# Side-chain replacements in a minibinder against a transcriptional antiterminator

The starting design is a 66-residue minibinder that lays three β-strands against a largely helical patch of its target, a transcriptional antiterminator from Gammaproteobacteria.

Target sequence: MNAYQPLHCDLHDYLEIACLRGYRLRVELTDGEPFEARALTTRTAASKEEFLRFDDLREIRLDRLLAITPLDPGAPFGRVRLAGAACSIPR

Starting design: QEEYVFGNVRVRKYRIDDEVILIAEAFDEDGNEVHRLSVRMEGPSEKEVRKKIKILILILEYLLNN

In silico complex, binder last:
């Protein structure tokens, strides 16, 4: 499936926290080998596609992320599976 | 974590160690997220956090209407 779907809003929070706290992540991909890198920032392209940028110059579209696991001691979450639903406001 | 909803703006608050992270989102009338702002505050008082939440809401409400 080539069409991009945004992450669920709660799941996007984990990425924002990782970037703001500067966590090193173990990143599992839906379509590649896992790697470790420090999260830097998210970026939204004009197409509305969102990317996570890492300190090793990688930029990964968010729908390719299977899971992230912060490696820093004291991180407030463990492994989080990111493959899932689109963002919406609960009613 | 805590969540605050003010019209079409939602603010989530996370406390991690001595920091507070606020993530604010604005949604259009169809429920699509159209703006997002986040901030990290180191060692804030409760008063400082409440003030920042109000500021984020005002910014996002401005962006929704302009």
């Amino acid at each position: 499936m080539n069409a991009y779907q945004p992450l669920h809003c709660d799941l996007h929070d984990y990425l924002e926290i990782a970037c703001l706290r500067g966590y090193r992540l173990r990143v599992e991909l839906t379509d590649g080998e896992p790697f470790e890198a420090r999260a830097l920032t998210t970026r939204t392209a004009a197409s509305k596609e969102e990317f996570l940028r890492f300190d090793d110059l990688r930029e990964i579209r968010l729908d390719r992320l299977l899971a992230i696991t912060p490696l820093d001691p004291g991180a407030p979450f463990g492994r989080v599976r990111l493959a899932g639903a689109a963002c919406s406001i609960p009613r | 974590q805590e969540e605050y909803v003010f019209g079409n703006v939602r603010v989530r608050k996370y406390r991690i160690d001595d920091e507070v992270i606020l993530i604010a989102e604005a949604f259009d009338e169809d429920g699509n997220e159209v703006h997002r702002l986040s901030v990290r505050m180191e060692g804030p008082s409760e008063k400082e956090v409440r003030k920042k939440i109000k500021i984020l809401i005002l910014i996002l409400e401005y962006l929704l209407n302009n």

Binder Arg12, Tyr14, Ile23 and Glu25 surround target Asp13, while binder Asp17 and Glu19 pair with target Arg21. Binder Ile16, Ile21 and Arg40 cover a patch formed by target Ile17, Leu20, Arg21 and Pro76. All complexes here are modeled, and all binding outcomes are predictions rather than measurements.

## Y14F+D17R+R36M

For binding to the target, Y14F+D17R+R36M is predicted to be strongly detrimental. The variant cannot be placed reliably. It removes the hydroxyl that bonded to target Asp13, puts a positive charge beside target Arg21 and alters the side chain lying against target His12. Any of these could contribute.

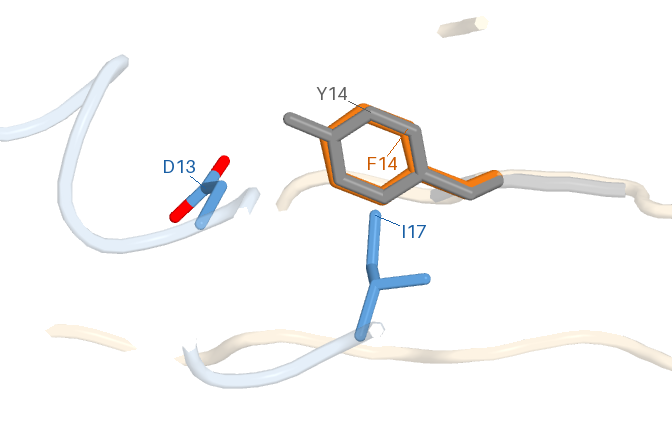
Y14F beside target Asp13 and Ile17, overlaid on the earlier pose, with the old side chain gray, the new one orange and target residues blue. Throughout, dashed lines are the polar contacts of just the one model drawn; a bond that most other predictions lack is treated as absent in the text.

## E19D

E19D, when placed in the running best, shifts predicted binding very unfavorably. Binder Glu19 formed a salt bridge with target Arg21, and no dependable complex emerges with aspartate. The charge is unchanged, so shorter reach may be the difficulty in this particular background.

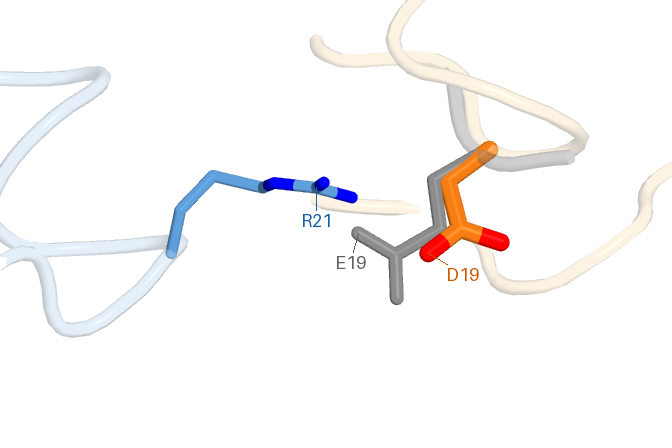
E19D overlaid on the earlier pose, with target Arg21.

## E25F+F27Y+K47E

In terms of predicted binding, E25F+F27Y+K47E puts the binder about on par with the running best. None of the new side chains holds a target contact. Removing the negative charge near target Asp13 apparently achieves little in this combination, and the starting design is retained.

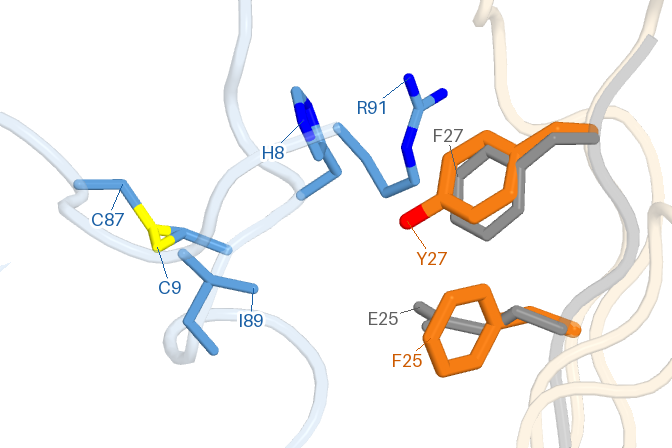
F27Y and E25F, with target His8, Cys9, Cys87, Ile89 and Arg91.

## R12M+Y14F+E25F

For binding, R12M+Y14F+E25F is expected to be highly detrimental. The binder's placement becomes uncertain. Methionine cannot supply binder Arg12's salt bridge to target Asp13, nor phenylalanine binder Tyr14's hydrogen bond, so that carboxylate plausibly lacks polar partners.

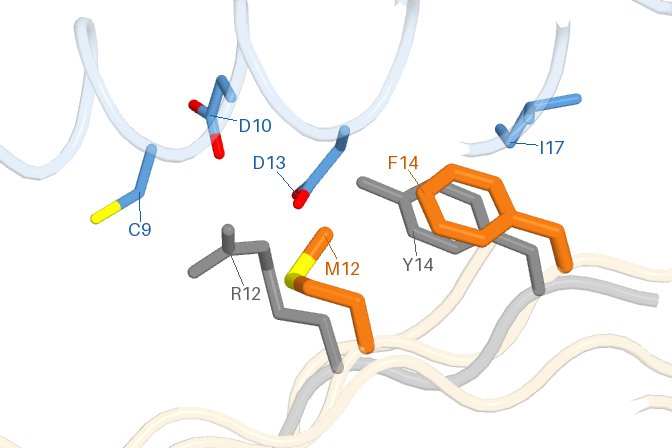
Y14F and R12M, with target Cys9, Asp10, Asp13 and Ile17.

## S38A

S38A shifts predicted binding favorably and joins the running best. On strand 4, binder Ser38 hydrogen-bonded to target Glu16. Alanine simply rests against that residue, which gains a salt bridge with binder Arg36. Removing the hydroxyl may free the glutamate for a charged partner in this setting.

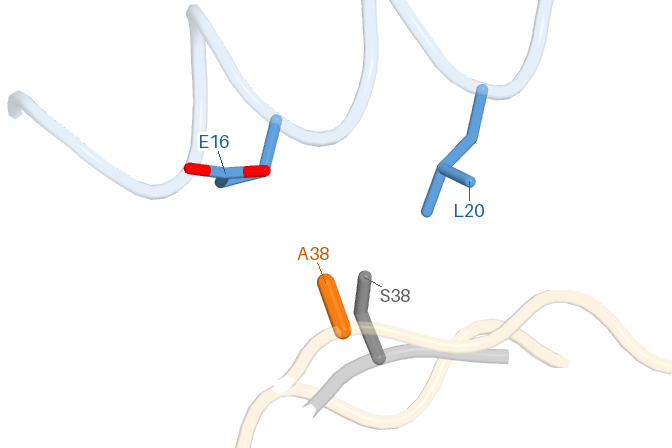
S38A, with target Glu16 and Leu20.

## E25R+E33W+V39F

In modeled binding, E25R+E33W+V39F makes the binder far superior to the running best, and all three replacements carry forward. On strand 3, binder Arg25 turns a like-charge encounter with target Asp13 into a salt bridge, lies against target Cys9 and hydrogen-bonds to target His12. Binder Trp33, in a loop, meets target His12 and Glu50, while Phe39, like valine before it, only grazes target Leu20.

The binder shifts, loosening its Ala38 from target Glu16. Charge reversal is an attractive explanation for the gain, but this variant does not isolate it.

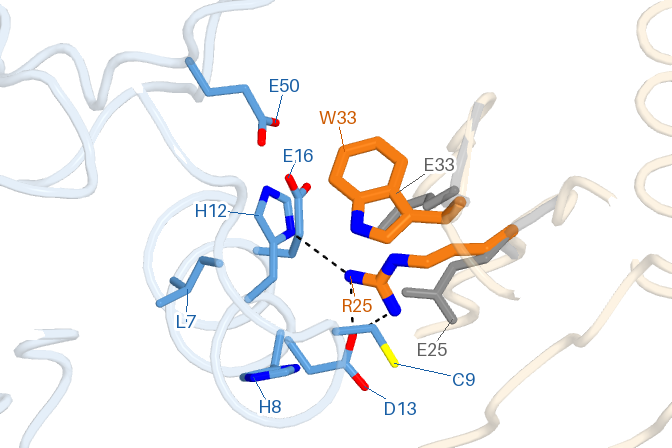
E25R and E33W, with target residues including Cys9, His12, Asp13 and Glu50.

## I23R

For binding, I23R is computed to be severely detrimental. Binder Ile23 sat against target Asp13 and Glu16, and arginine yields no credible arrangement. Despite the neighboring acids, a long, charged side chain probably fits poorly here.

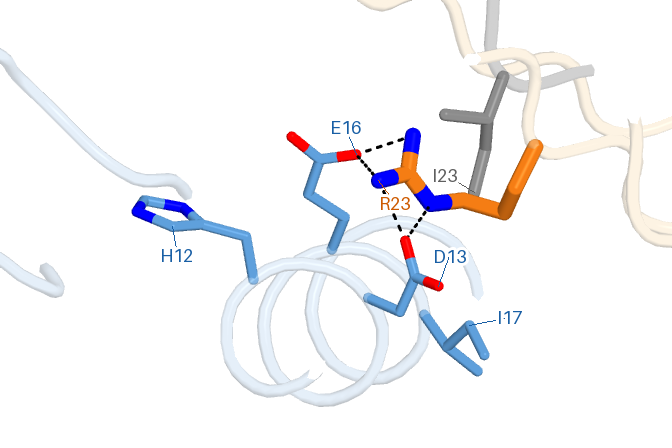
I23R, with target His12, Asp13, Glu16 and Ile17.

## I23V+F27M+R40V

Placed in the running best, I23V+F27M+R40V shifts predicted binding sharply for the worse. No well-defined complex results. Binder Val23 offers less surface to target Asp13 and Glu16, and Val40 cannot reproduce arginine's hydrogen bond to the backbone of target Leu20. Binder Phe27 only brushed target Cys9, but the effects cannot be separated.

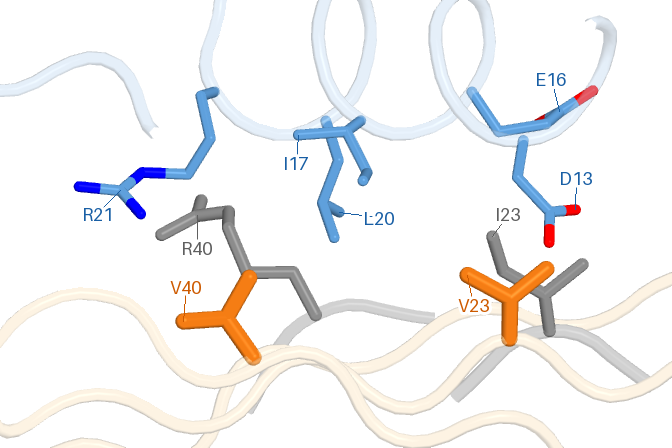
I23V and R40V, with target Asp13, Glu16, Ile17, Leu20 and Arg21.

## I16D+W33T+F39L

In predicted binding, I16D+W33T+F39L makes the binder inferior to the running best. Binder Ile16 nestled against target Arg21 and Pro76, whereas aspartate scarcely reaches the arginine. Binder Thr33 gives up tryptophan's contacts, and Leu39 stays peripheral. Binder Asp17 also loses its salt bridge and Arg40 its hydrogen bond, so the added acid seems a poor exchange for nonpolar contact.

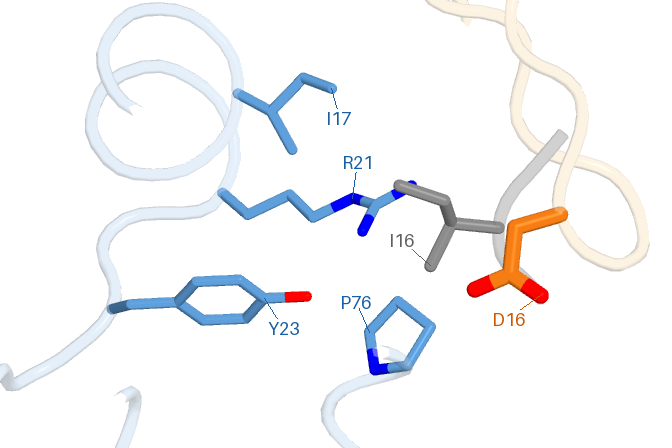
I16D, with target Ile17, Arg21, Tyr23 and Pro76.

## E19Q+I21V+R25K

For binding, E19Q+I21V+R25K is predicted to be very detrimental. Binder Gln19 trades a salt bridge with target Arg21 for a hydrogen bond, and Val21 largely withdraws from target Ile17, Leg20 and Arg21. Binder Lys25 still pairs with target Asp13 but misses Cys9 and His12. The costs of these conservative replacements may add up.

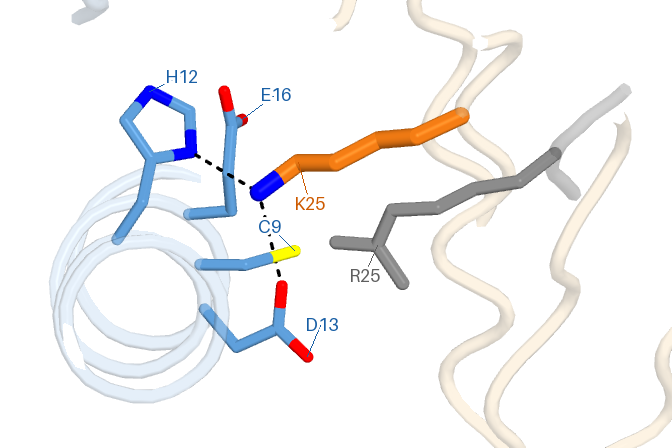
R25K, with target Cys9, His12, Asp13 and Glu16.

## E19D+W33E+F39V

E19D+W33E+F39V shifts computed binding favorably and becomes the running best. Binder positions 33 and 39 return to their starting residues, which points to Arg25 as the source of the earlier large gain. Binder Asp19 keeps the salt bridge to target Arg21, binder Ile16 gains contact with target Ile17, and binder Arg36 replaces Arg25 in hydrogen-bonding to target His12.

E19D alone fared very badly in the starting design, so its effect appears to depend on its surroundings. It cannot be given sole credit here.

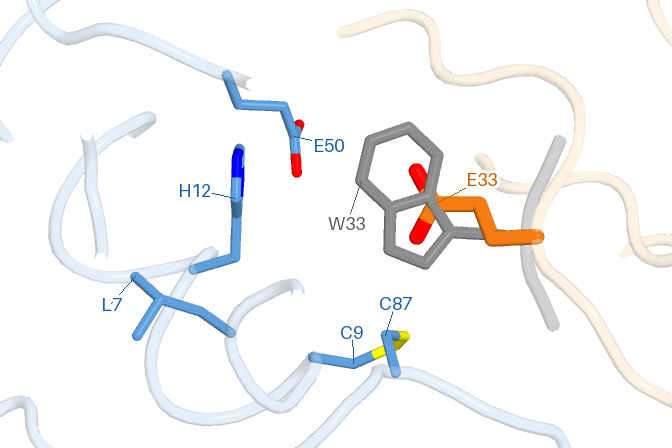
W33E, with target Leu7, Cys9, His12, Glu50 and Cys87.

## D19K

In expected binding, D19K makes the binder far inferior to the running best. The variant finds no convincing position on the target. Lysine puts a positive charge where aspartate paired with target Arg21, presumably turning attraction into repulsion.

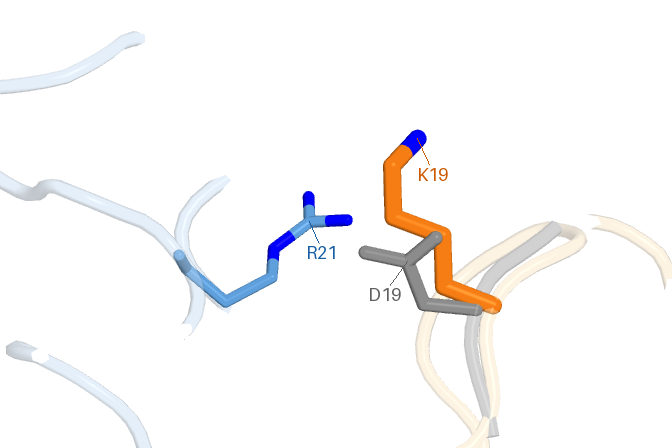
D19K overlaid on the earlier pose, with target Arg21.

## I21E+V39E+R40L

For modeled binding, I21E+V39E+R40L is strongly detrimental. The complex is left poorly defined. Binder Ile21 covered target Ile17, Leu20 and Arg21, a largely nonpolar surface where burying glutamate is probably costly. The replacements at binder positions 39 and 40, both near target Leu20, may also contribute.

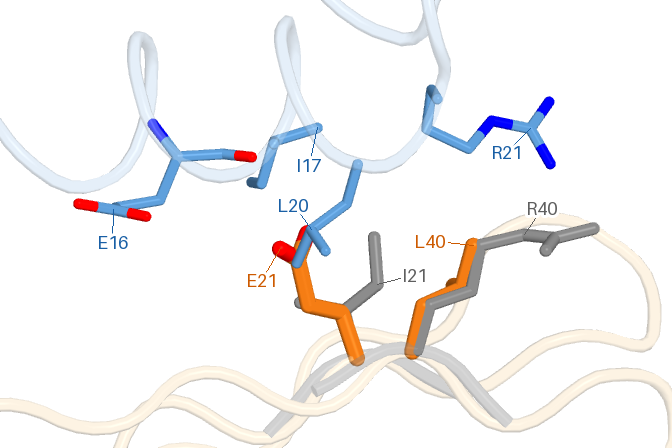
I21E and R40L overlaid on the earlier pose, with target Glu16, Ile17, Leu20 and Arg21.

## R25Y

R25Y, when placed in the running best, shifts predicted binding very unfavorably. Tyrosine preserves the contact with target Cys9 and the hydrogen bond to its backbone, but offers target Asp13 a neutral hydrogen bond in place of a salt bridge. With so much else preserved, the positive charge appears to be what matters.

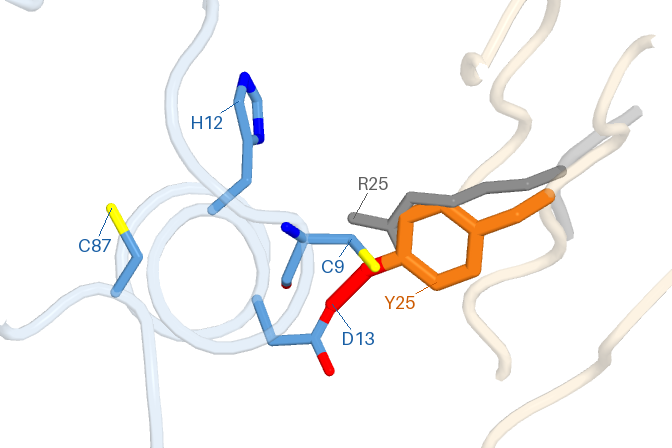
R25Y, with target Cys9, His12, Asp13 and Cys87.

## V34I+A38S+K51F

In computed binding, V34I+A38S+K51F leaves the binder roughly on par with the running best, and is not carried forward. Binder positions 34 and 51 make no lasting target contact, while Ser38 regains its hydrogen bond to target Glu16. Alanine's earlier advantage may depend on the background or be masked by the accompanying replacements.

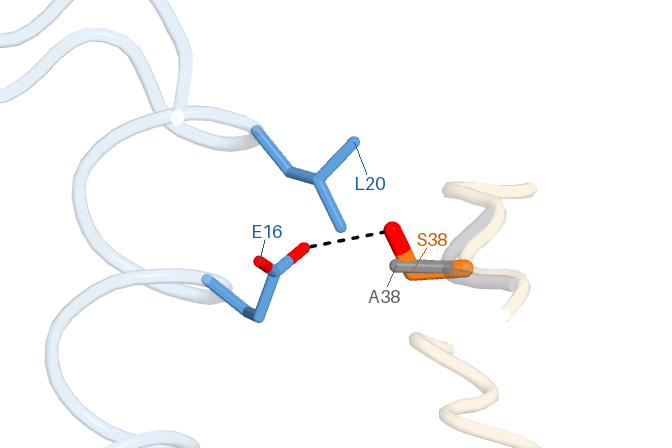
A38S, with target Glu16 and Leu20.

## I16A+F27Y+A38S

For binding, I16A+F27Y+A38S is predicted to be detrimental. Binder Ala16 keeps its contacts with target Arg21 and Pro76 but no longer reaches target Ile17. Binder Tyr27 loses a marginal contact with target Cys9, and Ser38 bonds to target Glu16 as binder Arg36 stops resting against it. Since A38S was tolerated in the previous variant, the smaller side chain at position 16 is a plausible cause.

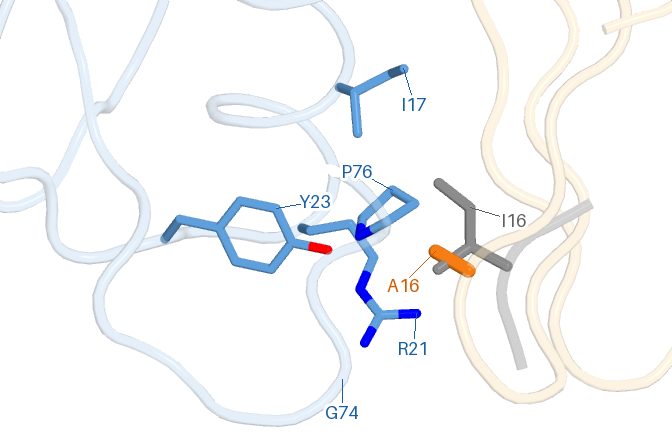
I16A, with target Ile17, Arg21, Tyr23, Gly74 and Pro76.

## R25Y+E61L+Y62F

R25Y+E61L+Y62F shifts modeled binding unfavorably. Binder Tyr25 again exchanges the salt bridge to target Asp13 for a hydrogen bond. Leu61 and Phe62, on the binder's helix, do not engage the target, so the contacts leave unexplained why the loss is milder than with R25Y alone.

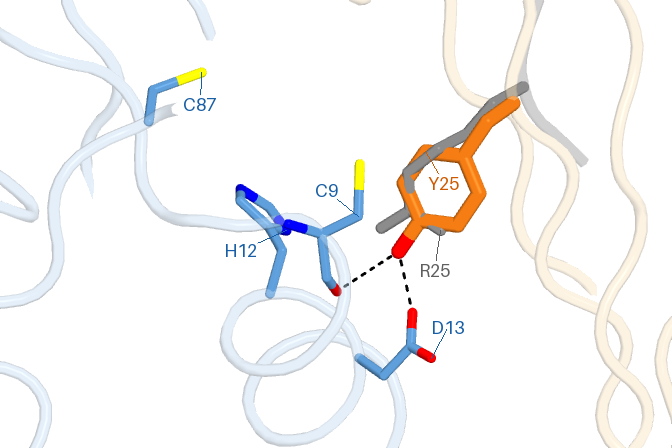
R25Y in this combination, with target Cys9, His12, Asp13 and Cys87.

## What the target wants from a binder

The best design overall differs from the start by E19D+E25R+S38A. It is predicted to bind far better, and its interface is modeled with confidence.

Final design: QEEYVFGNVRVRKYRIDDDVILIARAFDEDGNEVHRLAVRMEGPSEKEVRKKIKILILILEYLLNN

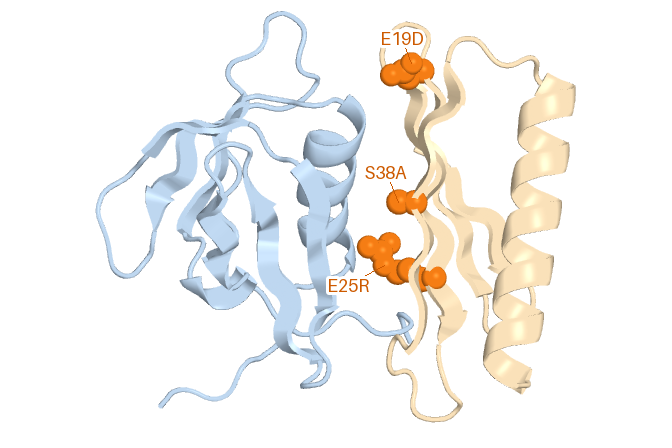
The whole final complex, with the target pale blue, the binder pale orange and side chains that differ from the start as orange spheres.

The predictions favor complementary charges on either side of a nonpolar center. On the target's acidic side, binder Arg12 pairs with target Asp10 and Asp13, binder Tyr14 and Arg25 also engage Asp13, and binder Arg36 pairs with target Glu16 and Glu50. Among these, arginine at position 25 has the clearest support. On the other side, acids at binder positions 17 and 19 meet target Arg21, with the suitable length at 19 apparently depending on context.

In the center, the predictions favor isoleucine at binder positions 16, 21 and 23, with Arg40 against target Leu20 and a small residue at 38. They disfavor variants that put positive charge near target Arg21, strip partners from target Asp13, or replace the central isoleucines with smaller or charged side chains.